# Fitting a nanobody to an acidic helix on a DUF4160 protein

A surface that mixes carboxylates with hydrophobic side chains poses a double problem: a binder must cover the greasy parts without stripping the charges of water and leaving them unpartnered. The target here, a DUF4160 domain-containing protein from Cyanophyceae, presented such a site to a nanobody. All structures and binding effects below were inferred by computation, not observed.

Target sequence: MPTILYIRGWRLFFYSNEGTEPIHIHAQKAEKDCKYWLNVASYEIQEAYSYNMSGKDTREVRKIILQNFDDIVEEWERVFGGQ

Starting nanobody: QVQLVESGGGSVQAGGSLRLSCAASGNTSSILFMGWFRQAPGKEREGVAALLTRWGITYYADSVKGRFTVSLDNAKNTVYLQMNSLKPEDTALYYCAATTKFRRGLALDPDFYKYWGQGTQVTVSA

This is the structural model for those sequences.
Amino acid sequence: MPTILYIRGWRLFFYSNEGTEPIHIHAQKAEKDCKYWLNVASYEIQEAYSYNMSGKDTREVRKIILQNFDDIVEEWERVFGGQ
Amino acid sequence: QVQLVESGGGSVQAGGSLRLSCAASGNTSSILFMGWFRQAPGKEREGVAALLTRWGITYYADSVKGRFTVSLDNAKNTVYLQMNSLKPEDTALYYCAATTKFRRGLALDPDFYKYWGQGTQVTVSA
Repeated sequence: MPTILYIRGWRLFFYSNEGTEPIHIHAQKAEKDCKYWLNVASYEIQEAYSYNMSGKDTREVRKIILQNFDDIVEEWERVFGGQ
Repeated sequence: QVQLVESGGGSVQAGGSLRLSCAASGNTSSILFMGWFRQAPGKEREGVAALLTRWGITYYADSVKGRFTVSLDNAKNTVYLQMNSLKPEDTALYYCAATTKFRRGLALDPDFYKYWGQGTQVTVSA
């Protein structure tokens, strides 16, 4: 599970076996875990799931993902674009 | 690393149609955007239409919306520009371009694109 980004204790990453799914990002911090779909056309994100996340955790992780949206898209294509 | 070759330009009367092709070769797996740009005499190069290759998402200049359609044949690494209802103001040298970068809002910005073809002339007579 290569790490794309570490920010403020959050580890953002892709699972290597999920490259055929719609573009998304996983984020983990300790026992906190979430997944977000990226809508490339609208530059929006949608929660797929979350676990052990407070309202504060959700606001923080969403901000991190949105601030790094373009880099996540580039990295997704770099990793999975040749499949 | 990437080579782009345009074809399909020509002369047509106003109201006519043309289809441009751009074949990409070389290290094409890293390309994120392919696009069409044009430059008329005495004017700056401007974005016409572009496409995100992985997702098929398209972008159009306001002046061509509803008349032009950009599409991609992944098997041939070829992007097309179908130009319908052509007007004399569409007369220009048309370029194919590609980039490996992704940045919001820059799909039609020529400065965003790294790889360029040599261009194909489109002339629309009144």

Residues are numbered sequentially along each chain, not by an antibody scheme. One target helix carried the acids D70, D71, E74 and E77 alongside F69 and V73, with I23, V40, A41, Y43 and G81 nearby. The binder met this surface with L32 in CDR1, R54, W55 and I57 in CDR2, and F102, R103 and R104 in CDR3. Every substitution was made in the binder, on the running best.

## 1. F102H

The predicted affinity conferred by F102H trailed that of the starting design. The phenylalanine had rested against the target's V40, Y43, F69, D70 and V73, its backbone hydrogen-bonded to E74. With histidine, no reliable binding mode emerged, suggesting that a smaller, more polar ring suited this largely hydrophobic patch poorly.

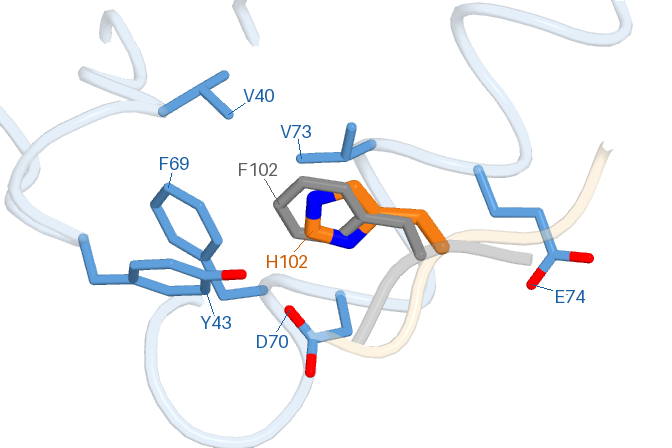
F102H beside V40, Y43, F69 and V73, with the old side chain gray, the new one orange and target residues blue. Dashes in these pictures mark polar contacts in a single prediction; the text goes by what most predictions agree on, which may be fewer bonds.

## 2. S30R/W55Y

Computed for S30R/W55Y: much tighter binding, making this the running best. In CDR2, tryptophan had covered the target's I23, V40 and V73. Tyrosine kept V40 and both lay against and hydrogen-bonded to E77, as befits a ring with a hydroxyl at a greasy-to-acidic boundary.

In CDR1, S30 had made no lasting contact, whereas R30 leaned on the target's R78 despite their like charges. Some packing was lost elsewhere, including F102 against F69. Neither substitution could be credited alone.

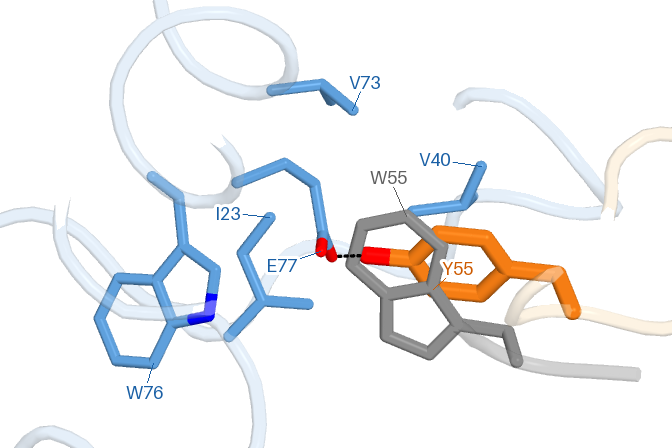
W55Y with the target's I23, V40, V73, W76 and E77.

## 3. F102Y/G105N

For the F102Y/G105N variant, modelled binding deteriorated. Y102 kept most of phenylalanine's contacts but lost the target's Y43, while CDR3 position 105 had no stable contact before or after. The added hydroxyl may have fitted the patch poorly, though the pairing left that unproven.

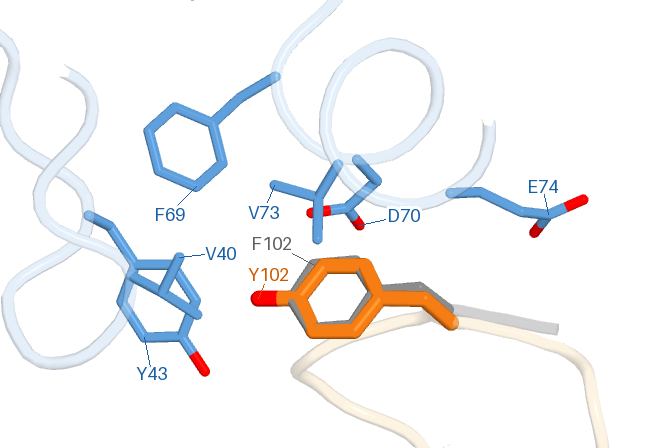
F102Y near the target's V40, Y43, V73 and E74.

## 4. F102V

The affinity predicted for F102V fell below that of the running best. Valine still touched the target's D70, V73 and E74 but no longer reached V40 or Y43, and new packing by the binder's L32, R54 and Y55 did not compensate. Position 102 apparently needed reach as well as hydrophobicity.

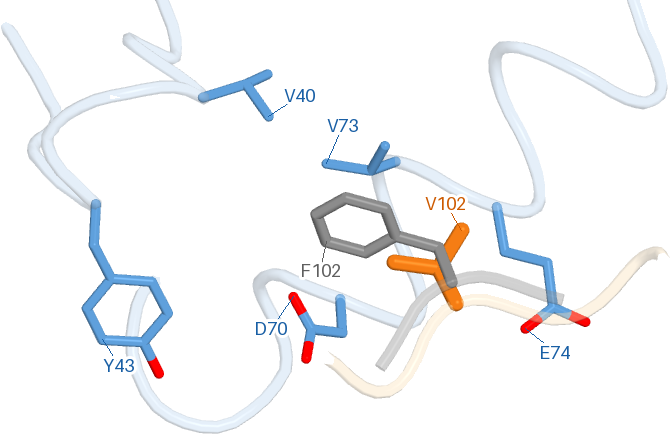
F102V with the target's V40, Y43, D70, V73 and E74.

## 5. Y55I/R104Y

Computed for Y55I/R104Y: much weaker binding. Y55 had spanned the target's V40 and E77, and R104 had lain against Y43 with a backbone hydrogen bond to D70. The variant could not be placed confidently on the target. Isoleucine cannot replace tyrosine's hydrogen bond to E77, but either substitution might have been responsible.

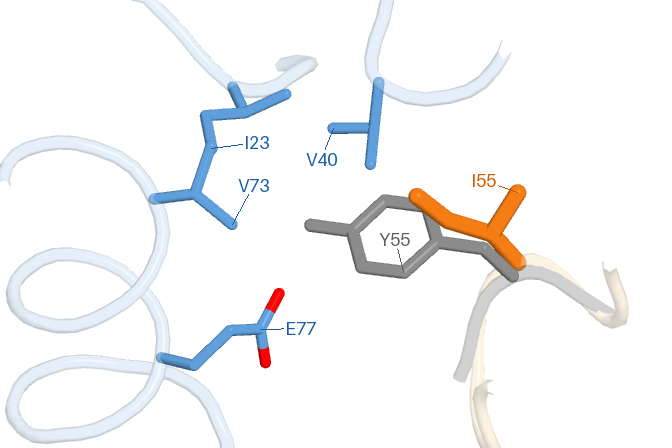
Y55I laid onto the earlier design's pose, near the target's V40, V73 and E77.

## 6. R54Q/R104L

For the R54Q/R104L variant, predicted binding worsened sharply, and no dependable complex formed in the model. R54 had made a salt bridge with the target's E77 and touched G81; neutral glutamine cannot form that ion pair. Leucine removed another positive charge, beside Y43 and D70. This variant alone could not separate the effects.

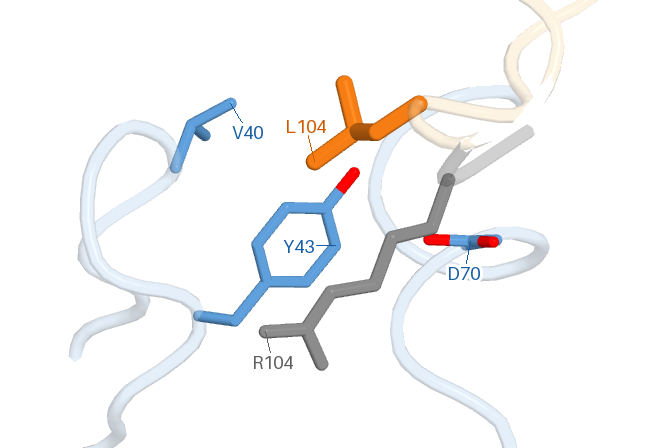
R104L laid onto the earlier design's pose, near the target's V40, Y43 and D70.

## 7. K101R/R103K

The computed affinity conferred by K101R/R103K roughly equalled that of the running best, which was retained. In CDR3, K101 had formed a salt bridge with the target's E74, and R103 with D71 and E74. Their replacements only grazed E74 and D70, respectively. Keeping positive charge near the acids may have mattered more than exact pairing.

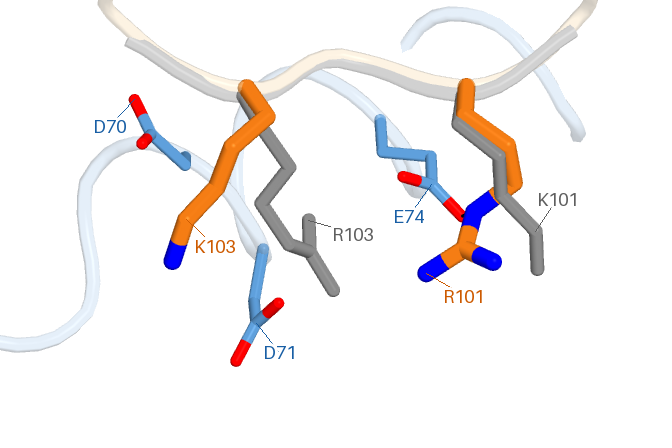
R103K and K101R beside the target's D70, D71 and E74.

## 8. R30Q/L52W

Computed for R30Q/L52W: a large loss of binding. Q30 merely brushed the target's E77 and R78. In CDR2, L52 had scarcely reached V40, whereas tryptophan pressed against V40 and V73. Meanwhile Y55 lost its packing on E77, and F102 lost both V40 and its backbone hydrogen bond to E74. The bulky indole plausibly crowded these neighbours, although R30Q may have contributed.

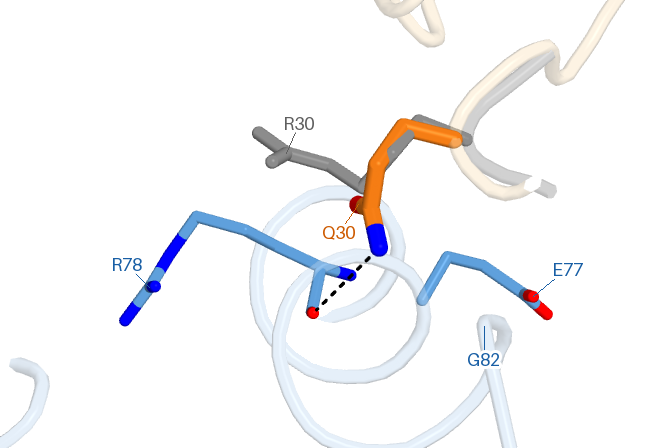
R30Q with the target's E77, R78 and G82.

## 9. T100K/K101Y

For the T100K/K101Y variant, binding was predicted to weaken. T100 had grazed the target's E74, but K100 found no consistent partner, and Y101 replaced the salt bridge to E74 with simple packing. Net charge was unchanged, so the charge's location may have mattered.

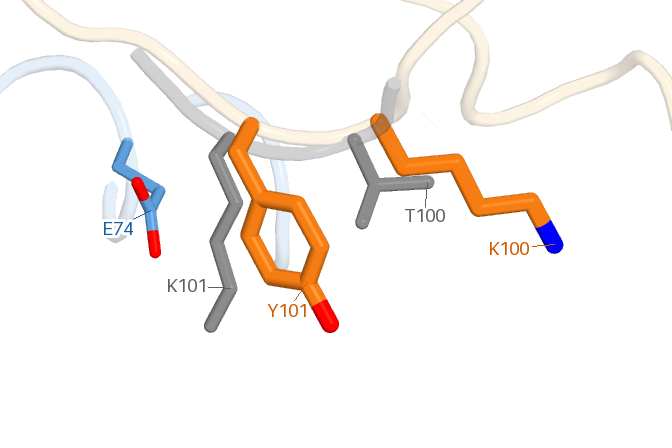
K101Y and T100K with the target's E74.

## 10. T100S

The modelled affinity conferred by T100S about matched that of the running best, so it was not kept. Serine, like threonine, only skimmed the target's E74, against which K101 now also packed. The lost methyl group seemed dispensable.

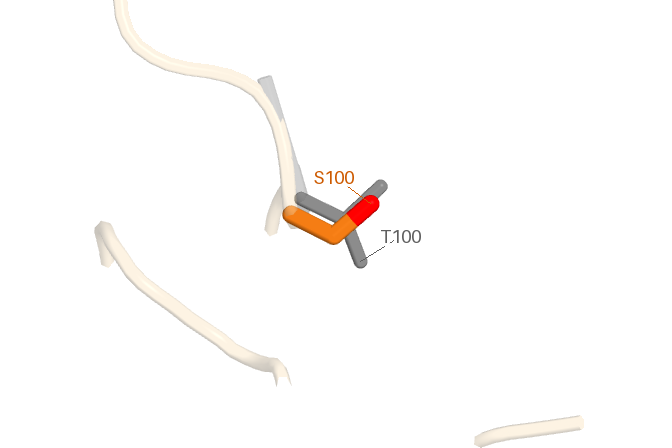
T100S, with no target residue close enough to be drawn.

## 11. I57V/R104S

Computed for I57V/R104S: weaker binding. Shortening I57 in CDR2 kept the target's A41 but gave up V40. S104 hydrogen-bonded to Y43, yet lost arginine's packing there and the backbone bond to D70. Both substitutions reduced nonpolar coverage, a likely cost that a new hydrogen bond from R30 to the target's R78 backbone did not offset.

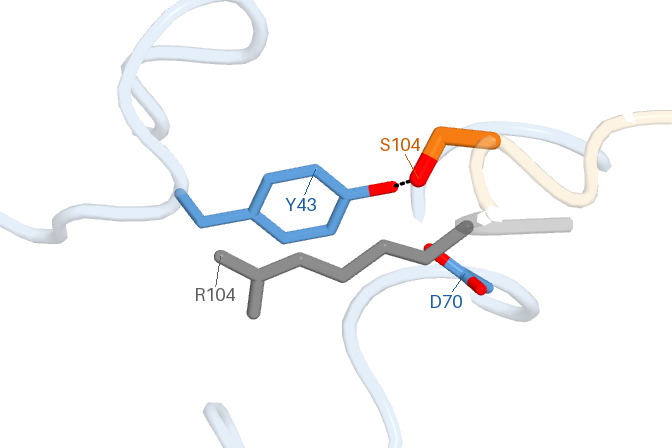
R104S beside the target's Y43 and D70.

## 12. L52A/R104L

For the L52A/R104L variant, predicted binding improved, and it became the running best. Alanine gave up a marginal touch on the target's V40. L104 preserved the packing on Y43 and backbone bond to D70, so those contacts did not require arginine's charge. The binder's R54, Y55 and R103 gained packing on E77, V73 and D70, respectively, perhaps because the loops settled closer.

Credit could not be divided, but leucine's acceptability here pointed to R54Q as the likelier liability in variant 6.

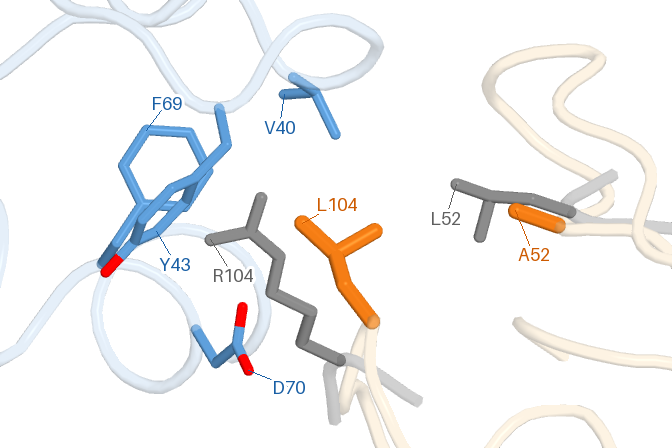
R104L and L52A with the target's V40, Y43, F69 and D70.

## 13. R54F

The predicted affinity conferred by R54F fell far short of the running best's, with no convincing docked arrangement. Arginine had supplied packing, a salt bridge to the target's E77 and a hydrogen bond to the G81 backbone. Phenylalanine can make neither polar interaction, which suggested that bulk alone was insufficient.

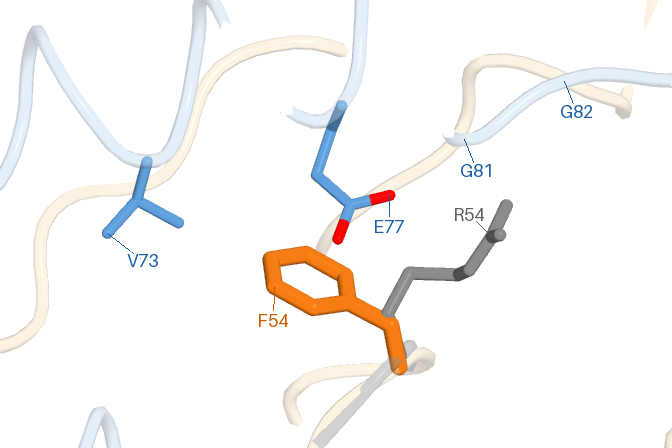
R54F laid onto the earlier design's pose, near the target's E77, G81 and G82.

## 14. G105N

Computed for G105N: tighter binding, and it was carried forward as the running best. Neither residue held a contact with the target, so contacts did not explain the gain; an effect on CDR3 conformation was one possibility. The result also cast suspicion on F102Y in variant 3, albeit in a different background.

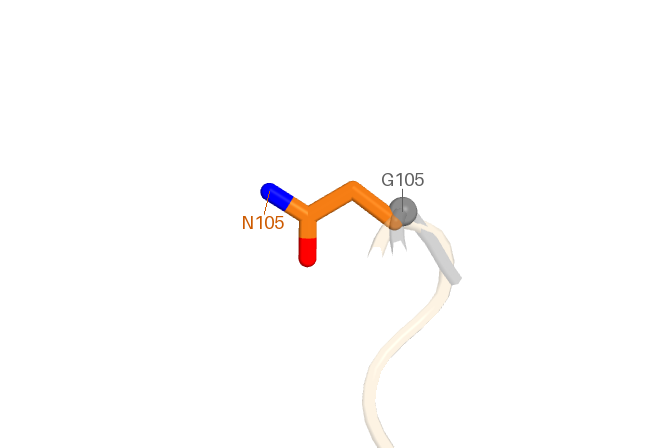
G105N, with no target residue near enough to be shown.

## 15. L32R

For the L32R variant, modelled binding deteriorated greatly. Leucine had rested on the target's E77; arginine formed a salt bridge with it and hydrogen-bonded to the G81 backbone. However, the binder shifted, and despite new CDR3 contacts, R54 lost its packing on G81, Y55 on V73 and F102 on V40. R32 probably competed for partners that R54 already served.

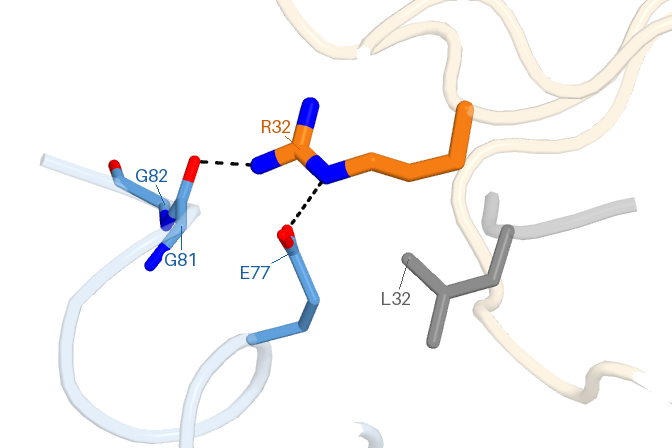
L32R with the target's E77, G81 and G82.

## 16. Y55N/F102Y

The affinity computed for Y55N/F102Y lay far below that of the running best, and its placement on the target was uncertain. Y55 and F102 had both covered the target's V40 and V73 while hydrogen-bonding to E77 and, through the backbone, E74, respectively. Removing one ring and making the other more polar probably undermined that shared cover, though their individual costs were unresolved.

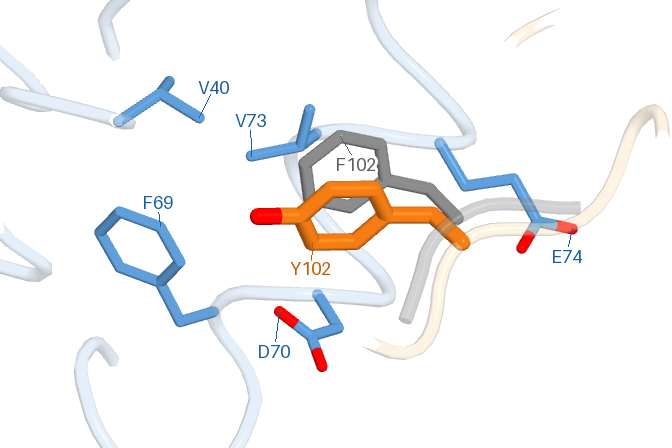
F102Y laid onto the earlier design's pose, near the target's V40, F69, V73 and E74.

## What this target wants

The best design was variant 14, carrying S30R, L52A, W55Y, R104L and G105N. It had a confidently modelled interface and was predicted to bind far better than the start.

Final sequence: QVQLVESGGGSVQAGGSLRLSCAASGNTSRILFMGWFRQAPGKEREGVAALATRYGITYYADSVKGRFTVSLDNAKNTVYLQMNSLKPEDTALYYCAATTKFRLNLALDPDFYKYWGQGTQVTVSA

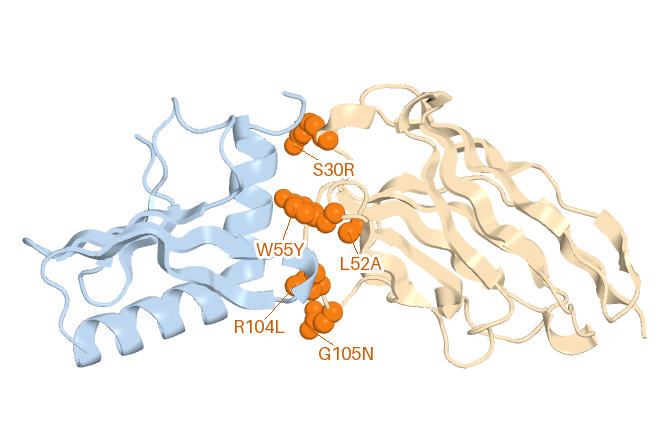
The final complex, with the target pale blue, the binder pale orange and side chains that differ from the start as orange spheres.

The predictions favored a hydrophobic centre with polar partners at its edges. The binder's F102 and Y55 covered the target's V40 and V73, with tyrosine also hydrogen-bonding to E77. I57 covered V40 and A41, while L104 lay against Y43, F69 and D70. At the edges, R54 paired with E77 and R103 with D71 and E74, and positive residues at 101 and 103 appeared interchangeable when swapped together. R30, A52 and L104 each arrived with another substitution, so their separate worth remained uncertain, and the benefit of N105 was unexplained.

The predictions disfavored smaller or more polar residues at 102, loss of arginine at 54, and arginine in place of L32. Less certainly, from paired substitutions, they argued against removing the ring at 55, adding bulk at 52, losing the charge at 101, or shortening 57 and placing serine at 104. New contacts were a poor trade when they came at the expense of those over V40, V73 and E77.